An exposed tryptophan on a helix of the endoribonuclease YbeY from Alphaproteobacteria marked one side of the site addressed here, which extended across several strands to a proline-rich loop. The binder was a 69-residue minibinder with three helices. All structures and outcomes were computed, and no measurement of binding supports them.

Target sequence: MDDDQVCSITGGDARVVIDLALADPAWLEDIPDAASTVERACLAALDKACRGPGLAVSLVLSDDDRVRRLNREWRTIDNATNVLSFPAIECRAGELPVPQPGLPADTAIELGDVVLARETVLREARDGAIPDEHHLSHLVVHGCLHLLGYDHEDEVGAETMEALERRVLDGLGIPDPYA

Starting binder: MTEQERRQRAFQQLKAVLKQAEKEGNDENLEASMAEVFSAQGITDDEAQEELIFLSYDEYEEWRELRQV

A model of the two together, with the target as the first chain:
């Protein structure tokens, strides 16, 4: 299955809305296709993991310094230094998300933010001899699944999340990162 | 759920409220929408609410400047 494009309908509503913020412009110098790369990875993850409702996600192409500050301030559950996820809603893996309070019921469900640390992502890709775009895509998929309630806190959860990550990445033509 | 997790979730939900108000071009219900967020997340302290509102506006304005359209 070749699913490498964001699907939207002109004049209609796309099921998944991706808000991309370029907090560190150096991303585009390092990975010219960074914007399309993260959007495709996010769409592929949400399409595989959560069918049905309208969803919104914010992707932030950021840097190590900003990620470090956010990690200190919020102490997120997934305190990795390469990608942070900030869920806006409580969601259990495999269940449909519930709309947040204070918004109309027909509003796309804002899942939250996925924030990437440029310097660390690039260093990890280079150290592991992994194409930059492949590592970036994996981290975006990982972050999106966290927004949907998947985690690595126990062995069953970790196996479930990793299996789903591999399925999403396979659909993007990206080799298994856990091989 | 810890108090920090409720605070973080409230922060994200306030940002979503601000984004929706901008999309609709209408901030008439903004205060009521934010009150619903605080009630749902159990944030009753006035100073905590004011801090989260200030932080969400600050982050929302930065997001608007950085957003790719």
């Amino acid at each position: 299955m070749d699913d490498d494009q964001v699907c939207s309908i002109t004049g209609g509503d796309a099921r998944v809305v991706i808000d991309l913020a370029l907090a560190d412009p150096a991303w585009l110098e390092d990975i010219p296709d960074a914007a399309s790369t993260v959007e495709r990875a996010c769409l592929a993850a949400l399409d595989k993991a959560c069918r049905g409702p309208g969803l919104a996600v914010s992707l932030v192409l950021s840097d190590d310094d900003r990620v470090r500050r956010l990690n200190r301030e919020w102490r997120t559950i997934d305190n990795a230094t390469n990608v942070l996820s900030f869920p806006a809603i409580e969601c259990r893996a495999g269940e449909l998300p519930v709309p947040q309070p204070g918004l109309p019921a027909d509003t796309a469900i804002e899942l939250g933010d996925v924030v990437l640390a440029r310097e660390t992502v690039l260093r990890e890709a280079r150290d592991g001899a992994i194409p930059d775009e492949h590592h970036l895509s994996h981290l975006v998929v990982h972050g999106c699944l966290h927004l949907l309630g998947y985690d690595h806190e126990d062995e069953v959860g970790a196996e479930t999340m990793e299996a789903l990550e591999r399925r999403v990445l396979d659909g993007l033509g990206i080799p298994d990162p856990y091989a | 759920m810890t108090e920090q997790e409720r605070r973080q979730r409230a922060f994200q939900q306030l940002k979503a409220v601000l984004k929706q108000a901008e999309k609709e071009g209408n901030d008439e219900n903004l205060e009521a929408s934010m009150a619903e967020v605080f009630s749902a997340q159990g944030i009753t302290d006035d100073e905590a609410q004011e801090e989260l509102i200030f932080l969400s506006y600050d982050e929302y304005e930065e997001w608007r400047e950085l957003r790719q359209v």

In the starting model, binder helix 1 ran from target Trp74 past Phe86 toward Leu103. Helix 2 met the target loop at Pro101 and Gly102, and the binder's C-terminal end lay along the strand carrying target Leu20 and Leu22. At each step a script mutated the incumbent, the best design up to that point.

Step 1 combined R9Y and Q13G in helix 1 with A40I in helix 2, and ranked far lower than the start. Tyr9 and Ile40 kept their predecessors' contacts. Gly13, however, lost the hydrogen bonds that binder Gln13 had made with target Ala88 and Gln100. That loss, along with glycine's poor helix propensity, was a plausible cause, though it was not tested alone.

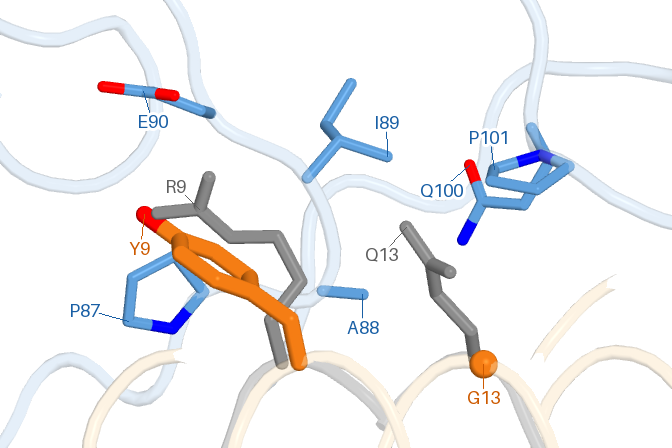
R9Y and Q13G near target Ala88, Glu90 and Gln100, with old side chains in gray, new ones in orange and target residues in blue. The close-ups each come from a single predicted structure, whose polar contacts are dashed; the text counts only contacts that most of the models share.

Step 2 introduced Q8M and F11W in helix 1 and E36Q in helix 2. The modelled interface improved, and all three were carried forward. Binder Phe11 had touched only target Trp74, whereas Trp11 also reached Leu70 and Phe86. Met8 lay against Trp74, Phe86 and Pro87, giving up a hydrogen bond to the Pro87 backbone, and Gln36 preserved the bond to target Gly102. Fuller coverage of the hydrophobic patch may have produced the gain.

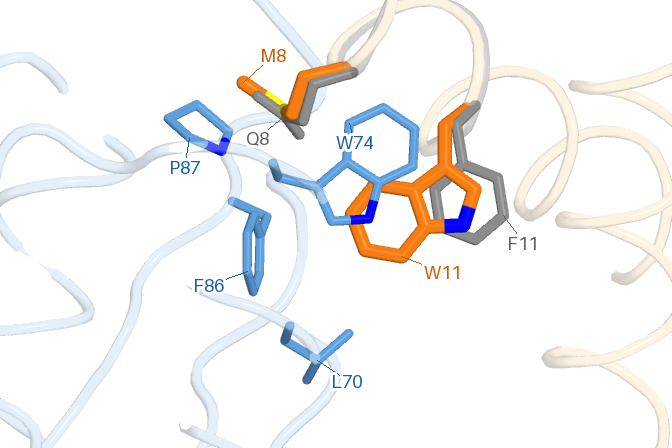
Q8M and F11W with target Leu70, Trp74, Phe86 and Pro87.

Step 3, W11M with Q20I in helix 1, was strongly disfavored by the calculation. The binder could not be placed reliably, leaving no new contacts to interpret. The mutations had removed the large ring from the hydrophobic patch and put a β-branched side chain beside target Leu103 and Pro104; either could have been responsible.

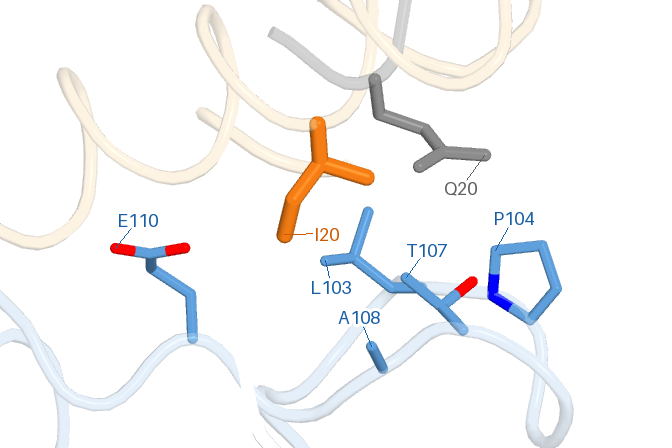
Q20I near target Leu103, Pro104 and Glu110.

With V17I, A40L and L55F in step 4, one in each helix, predicted affinity fell. Leu40 still met target Pro101, but Ile17 only grazed Leu103, on which Val17 had rested. Phe55 lost the contact of Leu55 with target Trp74 and merely brushed Glu73. Larger hydrophobic side chains thus brought no closer fit.

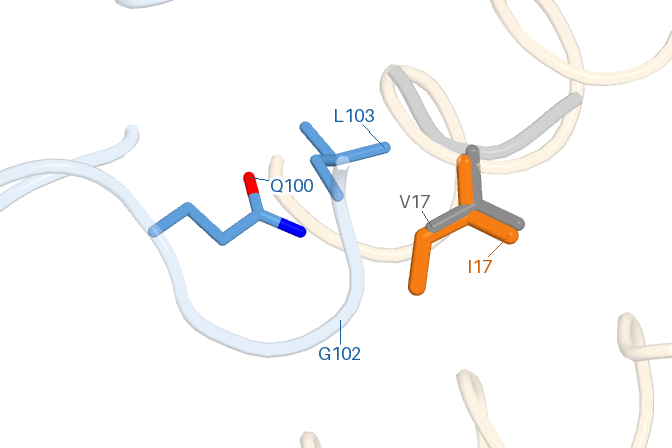
V17I with target Gln100, Gly102 and Leu103.

Step 5 made Q13N and V17F in helix 1 and L52M in helix 3, and ranked far lower. No dependable binding geometry emerged. Asparagine may have been too short to reach the target Ala88 backbone as Gln13 did, or phenylalanine too bulky beside Leu103. Binder Leu52 had been only marginally in contact.

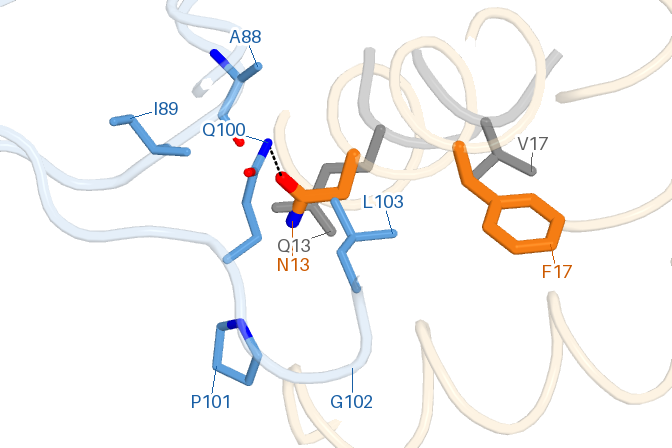
Q13N and V17F near target Ala88, Gln100 and Leu103.

Step 6 tested V37M alone, in helix 2, and the modelled interface deteriorated. Both side chains only skimmed target Gln100 and Pro101, so the contacts did not explain the decline.

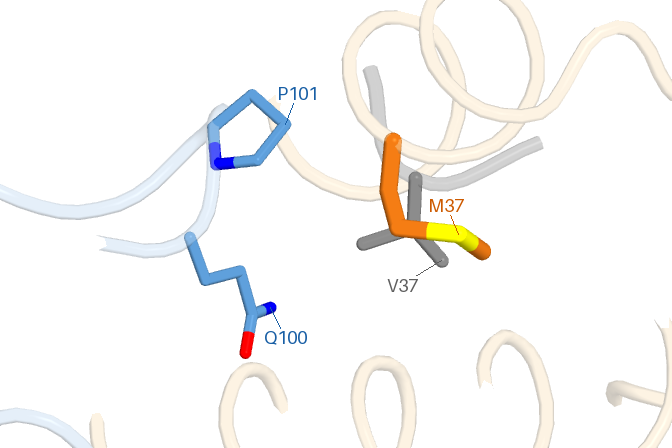
V37M beside target Gln100 and Pro101.

The single helix 1 mutation K15F, in step 7, lowered predicted affinity sharply. Binder Lys15 had formed a salt bridge with target Asp113, and without it the model found no convincing placement. A phenyl ring cannot compensate a carboxylate, which suggested that this position needed its positive charge.

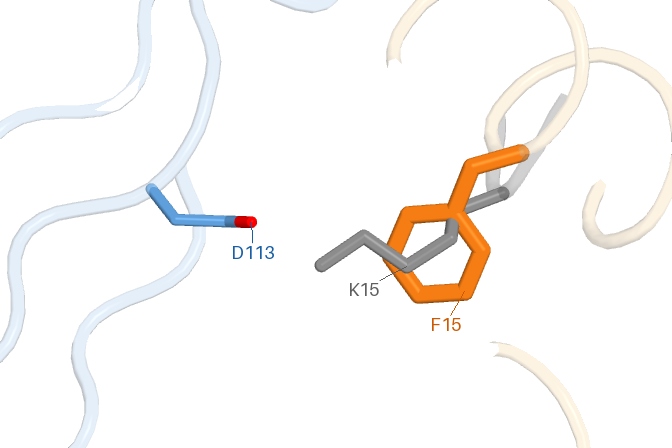
K15F beside target Asp113.

Step 8 paired R9A with A16R in helix 1 and was heavily disfavored. The binder's position again became uncertain. Alanine could not reproduce the hydrogen bond from binder Arg9 to the target Ile89 backbone. Arginine at 16 might have complemented target Glu110 in charge, but the close approach of Ala16 suggested little room for it.

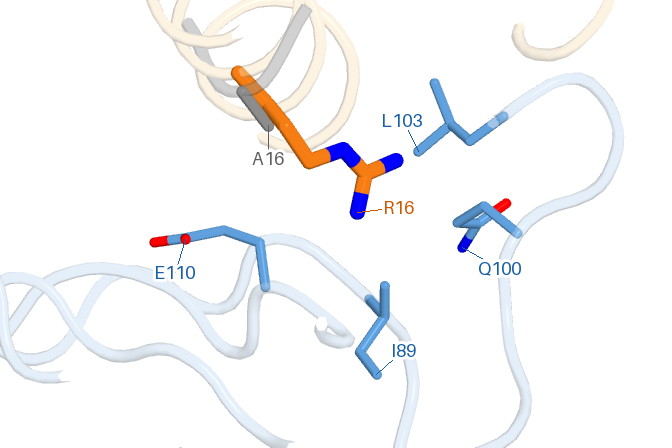
A16R among target Ile89, Gln100, Leu103 and Glu110.

R7S, M8Q and R9L, adjacent in helix 1, left the ranking essentially unchanged in step 9, and the incumbent was retained. Ser7 largely lost contact with target Trp74, while Gln8 still lay against Trp74 and Phe86. Leu9 exchanged the hydrogen bond of Arg9 for packing along target Ala88, Ile89 and Glu90. In this combination at least, none of the three replaced side chains was indispensable.

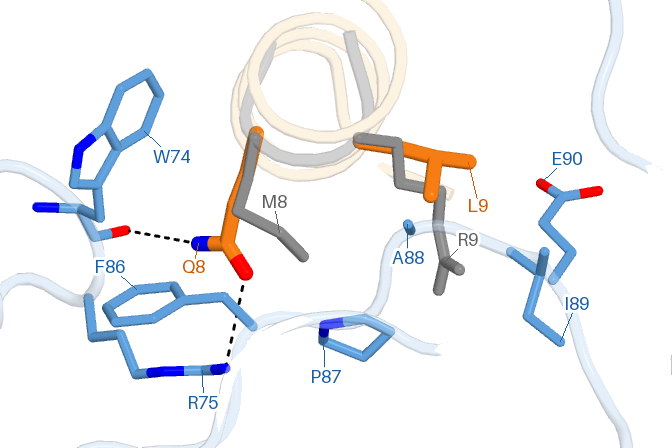
R9L and M8Q with target Trp74, Phe86 and the stretch from Pro87 to Glu90.

Step 10 placed L66H and Q68I at the end of helix 3 and in the tail beyond it. The calculation favored the pair, which entered the incumbent. Binder Leu66 had touched target Ala23; His66 also lay against Leu22 and formed a backbone hydrogen bond with it. Ile68 kept the backbone bond to target Leu20 and contacted both leucines, and binder Glu59 gained a salt bridge with target Arg66. Isoleucine suits an extended chain and nonpolar neighbors, so the tail probably paired better with the target strand.

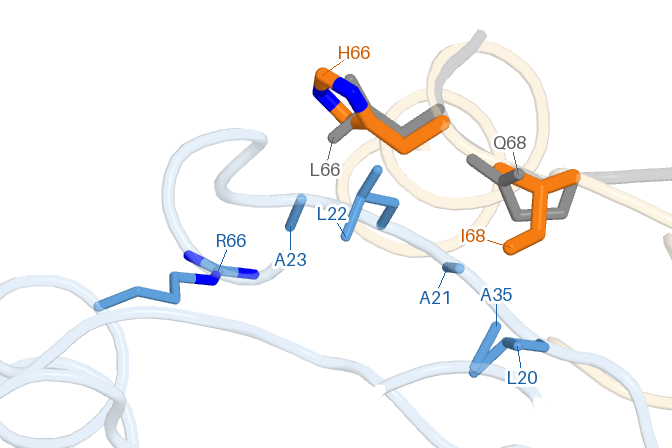
L66H and Q68I along target Leu20, Ala21, Leu22 and Ala23.

In step 11, R9Q, Q13E and A16S in helix 1 caused a steep fall in predicted affinity. Gln9 bonded to the target Ala88 backbone but lost Ile89 and Glu90, and Ser16 scarcely reached Glu110. Glu13 retained neither hydrogen bond of Gln13. Glutamate lacks the amide that donates to a backbone carbonyl, and the added negative charge may also have suited this acidic surface poorly.

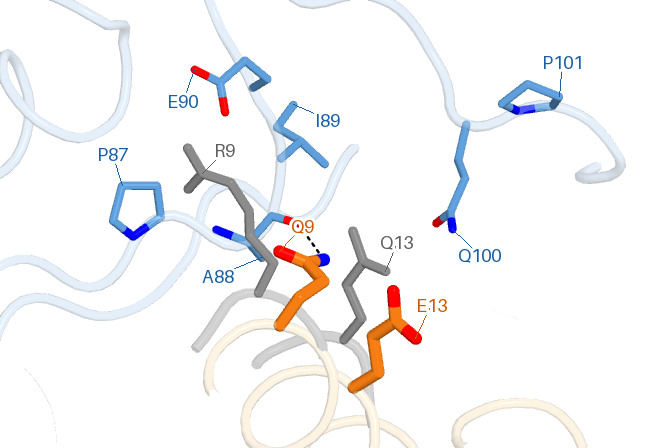
R9Q and Q13E near target Ala88, Ile89, Glu90 and Gln100.

Step 12 combined Q12I with two reversions, W11F and Q36E, and ranked lower. Phe11 again touched only target Trp74. Ile12 stayed against Phe86 and Ala88 but could not replace the hydrogen bond from binder Gln12 to target Asp113. Glu36 kept the Gly102 contact, making the helix 1 mutations the likelier causes.

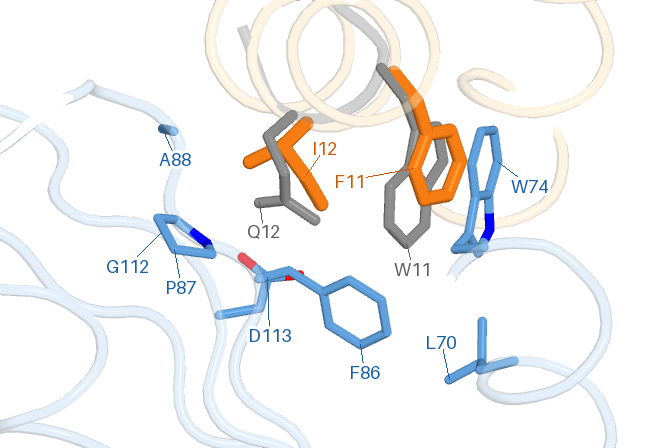
Q12I and W11F with target Leu70, Trp74, Phe86 and Asp113.

Under Q13Y and K15N, both in helix 1, the modelled interface deteriorated greatly in step 13. Tyr13 lay against target Ala88 and Ile89 without the glutamine's hydrogen bonds, and Asn15 made no persistent contact. Binder Lys19 took over the salt bridge to target Asp113, which evidently did not compensate.

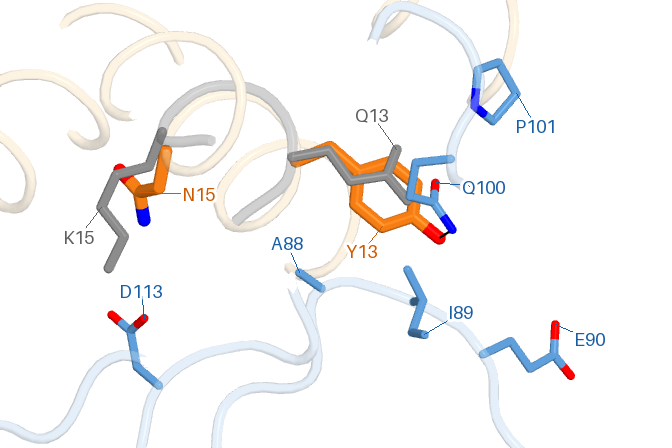
Q13Y and K15N near target Ala88, Ile89, Gln100 and Asp113.

Step 14 made the conservative helix 1 mutation K19R. Predicted affinity rose, and the variant became the incumbent. Binder Lys19 had paired with target Asp19, whereas Arg19 hydrogen-bonded to Ser58 and formed a salt bridge with Asp113. The broad guanidinium group can serve several partners at once, which probably accounted for this single-mutation gain.

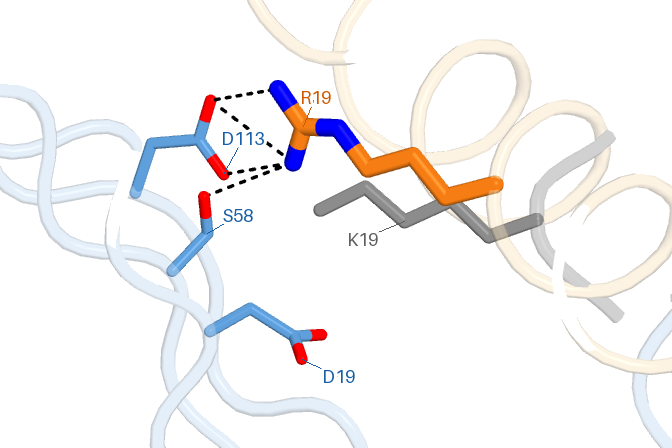
K19R with target Asp19, Ser58 and Asp113.

Q20Y, the neighboring mutation made in step 15, was disfavored by the calculation. Binder Gln20 had rested on target Leu103, and Tyr20 additionally reached Pro104 and Thr107, while binder Gln12 lost touch with target Gly112. The contacts offered no clear explanation, but a wider footprint was not sufficient.

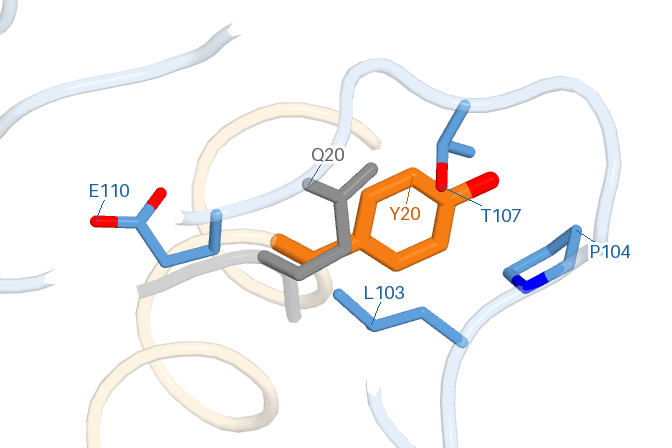
Q20Y beside target Leu103, Pro104 and Thr107.

Step 16 introduced E59M in helix 3 and ranked far lower. Binder Glu59 had formed a salt bridge with target Arg66 and lain against Leu70. Met59 did neither and only brushed Asp113, so the lost charge pair was the likely cause.

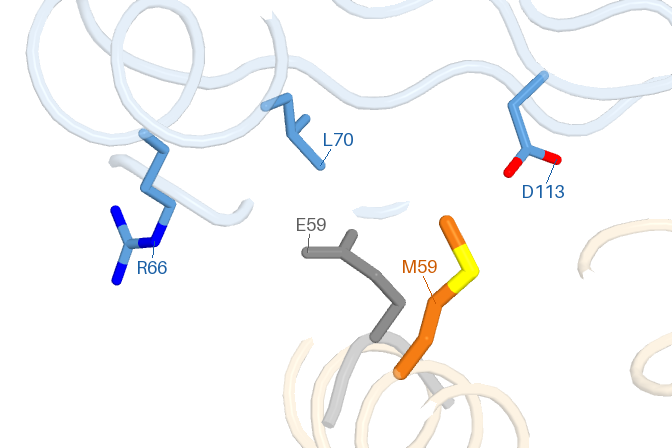
E59M with target Arg66, Leu70 and Asp113.

The best design overall came from step 14 and carried Q8M, F11W, K19R, E36Q, L66H and Q68I. It ranked far higher than the start, and its interface was predicted with confidence.

Final binder: MTEQERRMRAWQQLKAVLRQAEKEGNDENLEASMAQVFSAQGITDDEAQEELIFLSYDEYEEWREHRIV

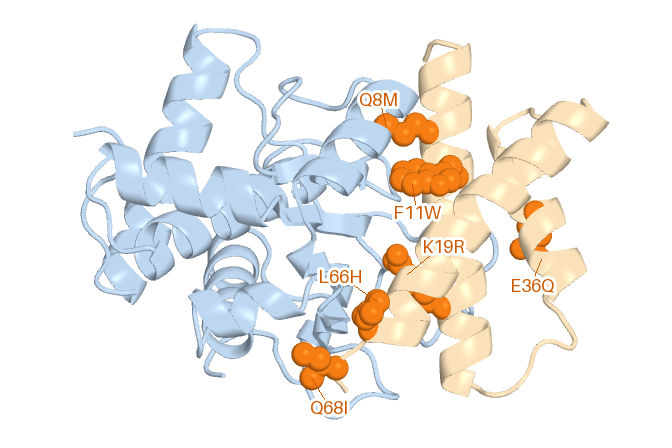
The final complex, with the target in pale blue, the binder in pale orange and side chains that differ from the start as orange spheres.

The predictions favored a large aromatic side chain at binder position 11, covering target Leu70, Trp74 and Phe86, and glutamines at 12 and 13, bonding to target Asp113 and the Ala88 backbone. They also favored complementary charges: binder Lys15 and Arg19 at target Asp113, and binder Glu59 at target Arg66. In the binder's tail, His66 and Ile68 together suited the strand at target Leu20 and Leu22. Support for positions 19, 15 and 59 came from single mutations; the others were inferred from combinations. Binder positions 7 to 9 tolerated some change. The predictions argued against neutralizing Lys15 or Glu59, replacing Gln13, or adding bulk at positions 16, 17, 20, 37 and 40, where the binder faced target Glu110 and the proline-rich loop.